# Editing a minibinder against HypC

The target is the bacterial hydrogenase isoenzymes formation protein HypC.

Target sequence: MCLGVPGRIEEILNNSPLQRSARVSFGGIVREINLAYVPDAQTGDYVIVHVGVAISVVRENEAQKIFHELEQLVEPITSRGNAE

Starting binder: SPAFEEAVLEELKSLSPEKQREAFLQHMRVLPEKAESMDEKERETFKDHTRAYLRLAEEDPDLGLGITPEQRRAMEDFAQ

The predicted pose of the binder on its target:
């Protein structure tokens, strides 16, 4: 579907079945993300986030690869379009 | 698992109606992607949540989750 955004789990806030949640870091910006759908995700893990919910767990190198790919889809177009 | 589904339903019932609606909307936004997930544990966990929402809506029709017929059909198809 749409590309997810990679982030790192910094702190589990709630471990209940419905409200499992965590603070997740996205390059310096931290947001509360629902982890109910990735039951095995733990602090230090990287997750792919879509619409405020973690949809999968990935390794750090995979997270960096995805982040790089996202930069290529946006930055080259934005730079060329903005004459930067 | 029926036990996990029940635990989710119990937790849903403990939330305010506003929080229940927020959780439902988020659940429905993710459903298409989870329907295609290859991780069996993620799929089964998501199915338990889906069944819990269906039961919540049936037990409290006045809750106002706003489940459309198409959303209900998608949820039922996925959970089966």
């Amino acid at each position: 579907m749409c590309l997810g955004v990679p982030g790192r789990i910094e702190e589990i806030l709630n471990n209940s079945p419905l409200q499992r949640s965590a603070r997740v870091s996205f390059g310096g910006i931290v947001r509360e993300i629902n982890l109910a759908y990735v039951p095995d995700a733990q602090t230090g893990d990287y997750v792919i986030v879509h619409v405020g919910v973690a949809i999968s767990v990935v390794r750090e190198n995979e997270a960096q690869k995805i982040f790089h790919e996202l930069e290529q889809l946006v930055e080259p177009i934005t730079s060329r379009g903005n004459a930067e | 698992s029926p036990a996990f589904e029940e635990a989710v339903l119990e937790e849903l019932k403990s939330l305010s109606p506003e929080k229940q609606r927020e959780a439902f909307l988020q659940h429905m936004r993710v459903l298409p992607e989870k329907a295609e997930s290859m991780d069996e544990k993620e799929r089964e966990t998501f199915k338990d949540h889906t069944r819990a929402y269906l039961r919540l809506a049936e037990e409290d029709p006045d809750l106002g989750l706003g489940i459309t017929p198409e959303q209900r059909r998608a949820m039922e198809d996925f959970a089966q």

All structures and effects described here are predictions from modelling, and none has been checked by experiment.

## Round 1: T45Y

The binder's Thr45, in helix 3, only grazes the target's Ala36 and Pro39. Replacing it with tyrosine is expected to hurt. The ring rests on Pro39, but binder His49 loses contact with target Leu18 and Tyr37, suggesting that the added bulk displaces its neighbours. The starting design remains the incumbent, the best so far.

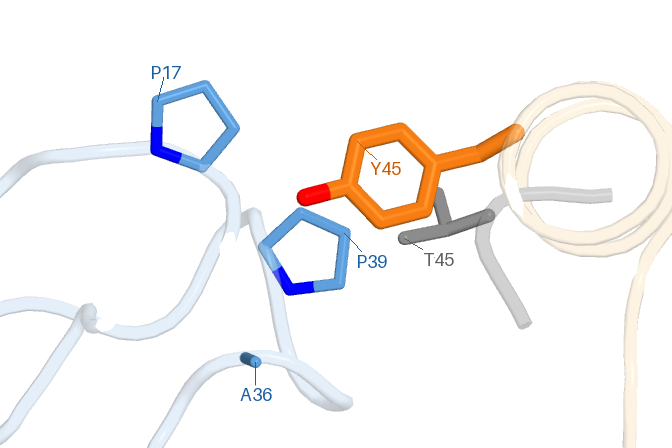
T45Y beside target Pro17, Ala36 and Pro39, with the old side chain gray, the new one orange and target residues blue. Throughout, dashed lines are the polar contacts of just the one model drawn; some don't hold up in repeat predictions, and the text doesn't count them.

## Round 2: H49I

One turn along helix 3, binder His49 lies against target Leu18 and Tyr37. Isoleucine leaves predicted binding about the same and is not kept. It gives up Leu18 but retains Tyr37, which may be the more useful contact.

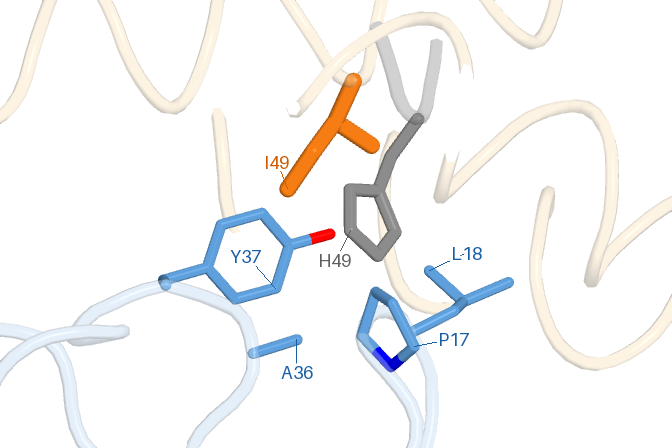
H49I with target Pro17, Leu18, Ala36 and Tyr37.

## Round 3: V30H

Binder Val30, in helix 2, meets target Tyr37 and Val53. Histidine is expected to make little difference, so valine stays. The new ring touches Tyr37 without Val53, and the position appears to tolerate a larger, more polar residue.

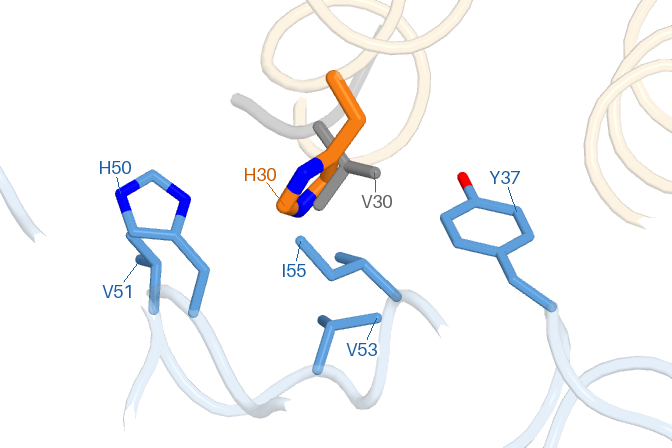
V30H with target Tyr37, His50, Val51, Val53 and Ile55.

## Round 4: E18A

Binder Glu18, in helix 2, has no lasting contact with the target. Changing it to alanine is predicted to boost binding, and this design becomes the incumbent. Alanine makes no lasting contact either, although binder Glu33 now reaches target Ile55. The contacts do not clearly explain the gain, which may be an indirect effect of removing a charge or stabilizing the helix.

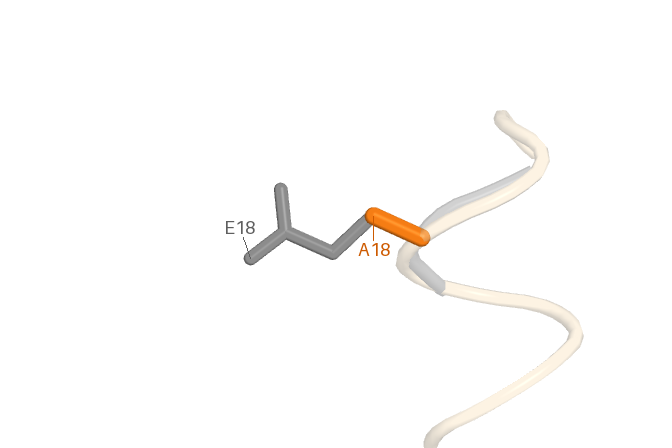
E18A, with the old binder overlaid on the new pose and no target residue near enough to draw.

## Round 5: E42P

Binder Glu42, early in helix 3, brushes target residues 37 to 39 and 55 to 57. Proline here is expected to help, and it joins E18A in the incumbent. It nestles against target Val38 and Ile55, while binder Met38 gains target Tyr37 and binder Lys34 trades a hydrogen bond to the target backbone for contact with target His50. A compact nonpolar ring probably suits this hydrophobic patch better than a carboxylate, and proline is often tolerated near the start of a helix.

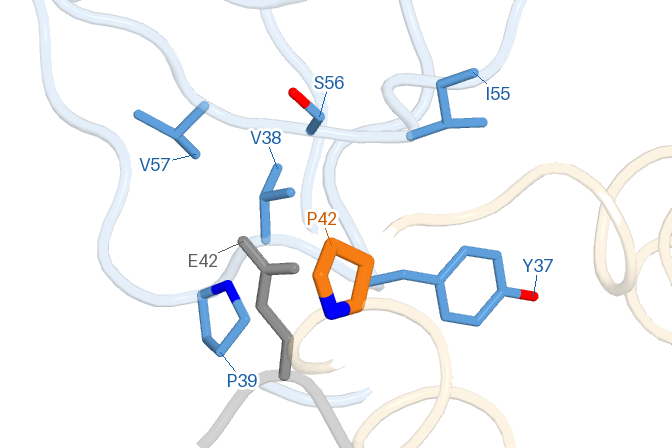
E42P with target Tyr37, Val38, Pro39, Ile55, Ser56 and Val57.

## Round 6: H27V

In helix 2, binder His27 hydrogen-bonds to target Tyr37. Valine is predicted to diminish binding, so the incumbent stands. It hardly reaches the tyrosine and its side chain cannot form a hydrogen bond, either of which could account for the loss.

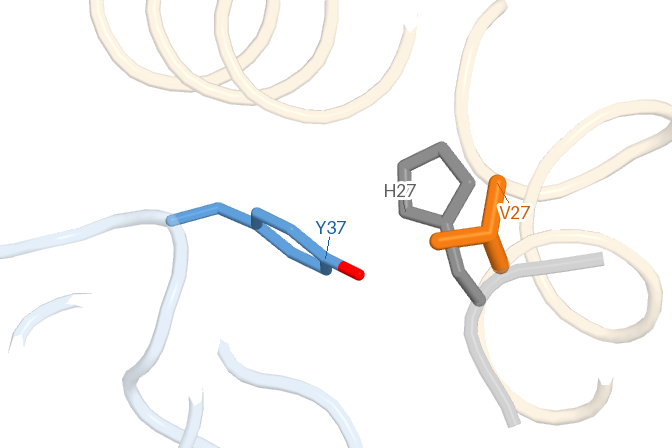
H27V beside target Tyr37.

## Round 7: F4V

Binder Phe4, in helix 1, rests on target Pro17 and Pro39. With valine, predicted binding is essentially unchanged, and the edit is set aside. Valine makes no persistent target contact, so the aromatic packing at this end of the helix seems dispensable.

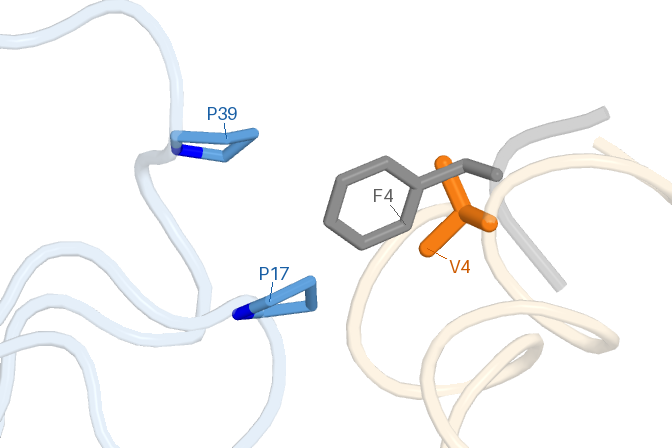
F4V with target Pro17 and Pro39.

## Round 8: E11H

Binder Glu11, in helix 1, hydrogen-bonds to target Ser16 and the backbone of Leu18, and also leans on Leu18. Histidine is expected to hurt badly and is discarded. It touches target Pro17 and Leu18 but forms no hydrogen bond, and binder Phe4, Ala7 and Val8 all leave Pro17. The carboxylate probably holds helix 1 in register with this target loop.

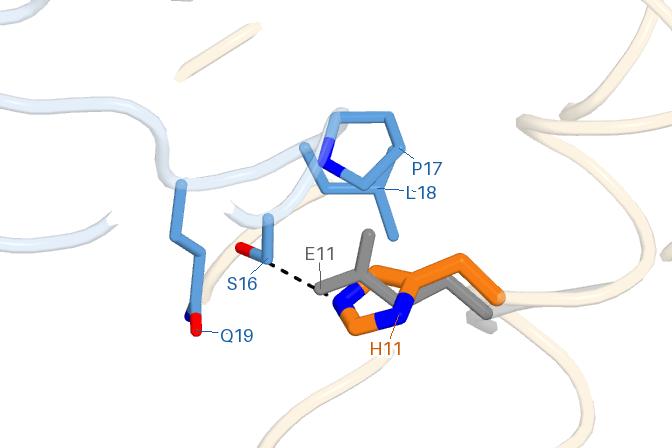
E11H with target Ser16, Pro17, Leu18 and Gln19.

## Round 9: M38W

Binder Met38, in the loop between helices 2 and 3, contacts target Tyr37 and Ile55. Tryptophan is expected neither to help nor to hurt, and methionine stays. The indole keeps the same partners, suggesting room for extra bulk but no reward for it.

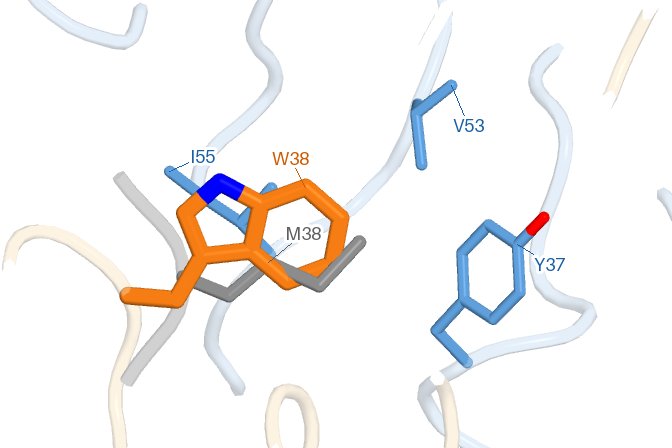
M38W with target Tyr37, Val53 and Ile55.

## Round 10: L12M

Binder Leu12, in helix 1, sits against target Leu18. Methionine has little effect on predicted binding and is not adopted. It preserves the contact, as one might expect from a hydrophobic residue of similar size.

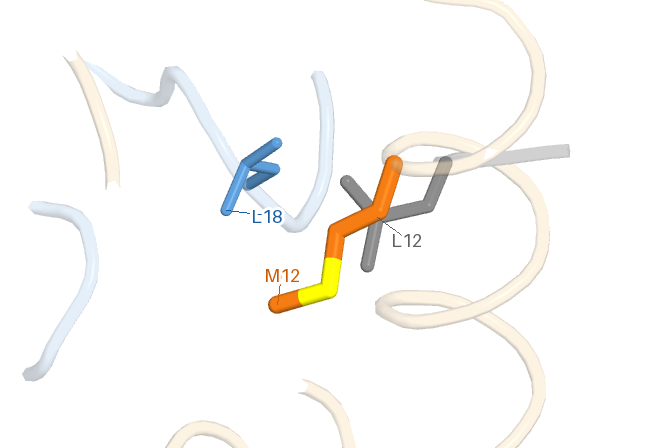
L12M beside target Leu18.

## Round 11: S37L

Binder Ser37, at the end of helix 2, makes only glancing contact with target Ile55. Leucine is predicted to boost binding, so the incumbent now carries E18A/E42P/S37L. The longer side chain reaches target His50, probably adding useful nonpolar packing. Binder His27 loses its hydrogen bond to target Tyr37, so that bond is apparently not essential in this setting.

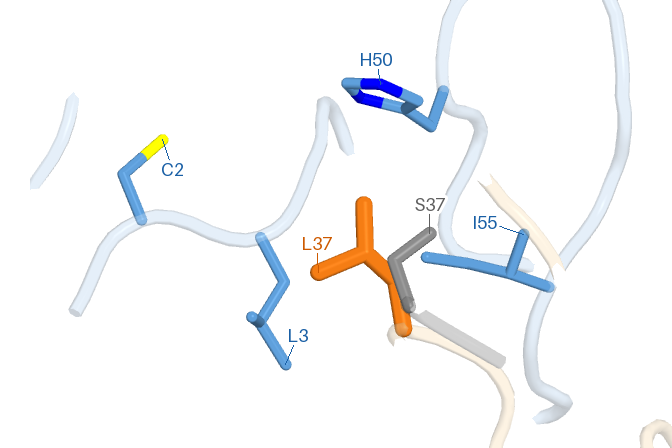
S37L with target Cys2, Leu3, His50 and Ile55.

## Round 12: M38G

Binder Met38 still bridges target Tyr37 and Ile55. Cutting it back to glycine is predicted to diminish binding sharply, and the incumbent holds. Glycine has no stable target contact, and binder Lys34 also loses target His50 and Val51. Since tryptophan was tolerated, the position likely needs a sizeable hydrophobic group, though glycine may also loosen the loop.

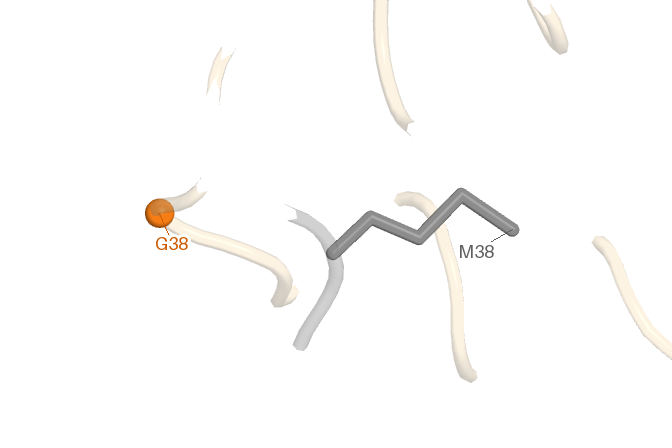
M38G, with the old binder overlaid on the new pose and no target residue within drawing range.

## Round 13: E11L

This edit puts leucine in place of binder Glu11, the hydrogen-bonding partner of target Ser16 and the Leu18 backbone. It is expected to hurt severely, so glutamate stays. Like histidine, leucine contacts target Pro17 and Leu18 without hydrogen bonds, and binder Ala7 and Val8 again leave Pro17. Together the variants suggest that packing cannot replace the polar anchor.

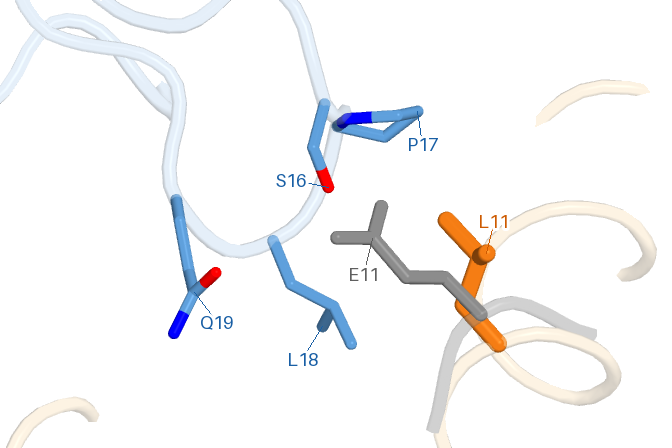
E11L with target Ser16, Pro17, Leu18 and Gln19.

## Round 14: K19R

Binder Lys19, in helix 2, does not consistently touch the target. Arginine leaves predicted binding much as it was and is dropped. It keeps the charge and merely skims target Gln19, probably too lightly to matter.

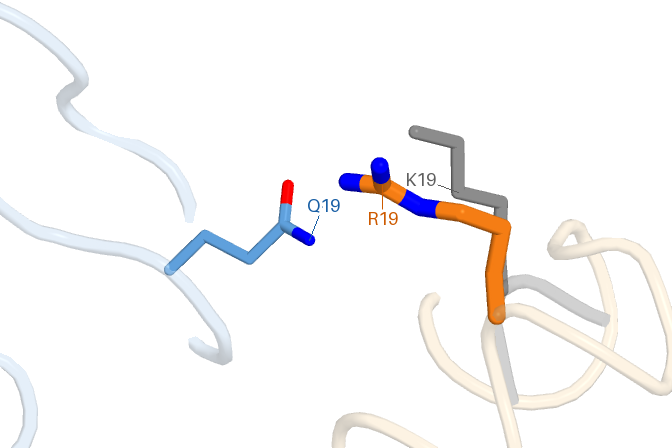
K19R beside target Gln19.

## Round 15: K41R

In the incumbent, binder Lys41 of helix 3 is only loosely in touch with target Asp40. The swap to arginine is expected to be neutral and is not carried forward. Arginine does form a salt bridge with Asp40, but such pairs at an interface edge may gain little over contact with water.

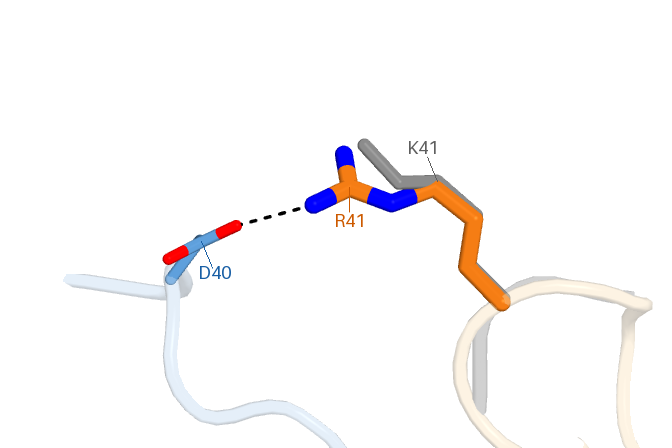
K41R beside target Asp40.

## Round 16: A7F

Binder Ala7, in helix 1, touches target Pro17. Phenylalanine brings no clear change in predicted binding, and alanine is retained. The ring lies on Pro17, while binder Phe4 and Val8 lose that contact and binder Glu11 loses its bond to target Ser16. With new packing nearby, including binder Leu15 on target Leu18, gains and losses may cancel.

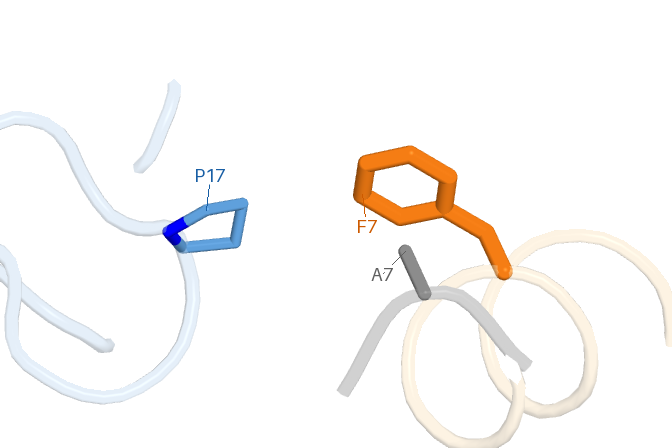
A7F beside target Pro17.

## Round 17: L12R

Binder Leu12, which contacts target Leu18, now becomes arginine. This is predicted to diminish binding greatly, and the incumbent is unchanged. The modelled pose is too uncertain to assign new contacts. Given that methionine was tolerated, a plausible cause is placing a long, charged side chain in a hydrophobic site.

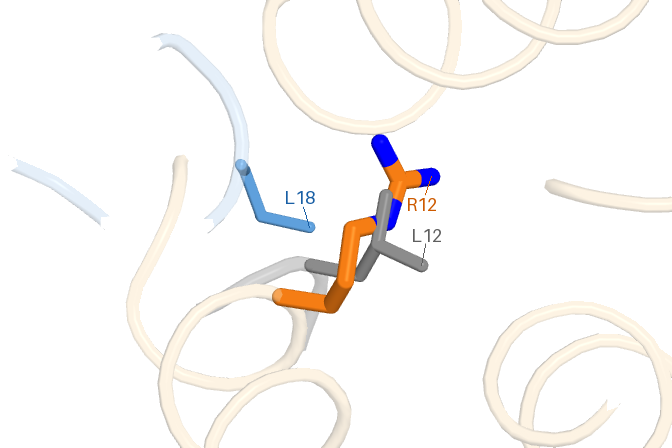
L12R with target Leu18.

## Round 18: V8M

Binder Val8, in helix 1, rests against target Pro17. Methionine is expected to hurt considerably and is rejected. It still touches Pro17, so the contacts do not explain the drop; perhaps the longer chain fits poorly here.

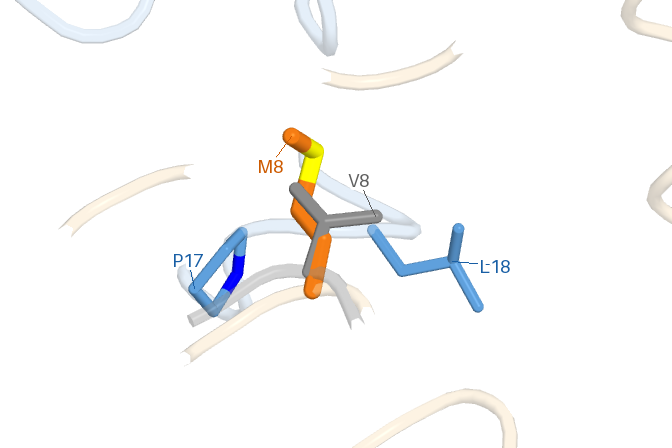
V8M with target Pro17 and Leu18.

## The final design

The best design overall carries E18A/E42P/S37L. It is predicted to bind far better than the starting design, and its interface is modelled with confidence.

Final binder: SPAFEEAVLEELKSLSPAKQREAFLQHMRVLPEKAELMDEKPRETFKDHTRAYLRLAEEDPDLGLGITPEQRRAMEDFAQ

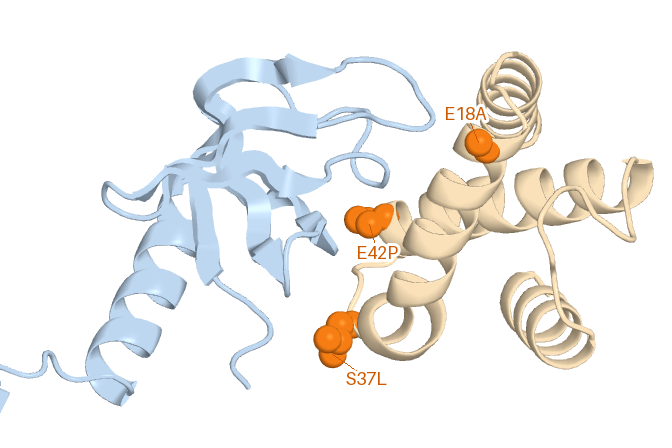
The whole final complex, with the target pale blue, the binder pale orange and the side chains changed from the start as orange spheres.

## What HypC wants from a binder

At the target loop from Ser16 to Leu18, the predictions favor a polar anchor with nonpolar neighbours. On the binder, that means glutamate at 11 for hydrogen bonding, leucine or methionine at 12, and valine over methionine at 8.

Around target Tyr37, Val38, His50 and Ile55, they favor hydrophobic packing from the binder: leucine at 37, methionine or tryptophan at 38, and proline at 42. Away from the contact surface, binder position 18 does better with alanine than glutamate.

The binder edits to avoid, by these predictions, are histidine or leucine at 11, arginine at 12, glycine at 38, methionine at 8 and, less severely, valine at 27 and tyrosine at 45. Swapping lysine for arginine at the periphery offers no predicted gain, even when it produces a salt bridge.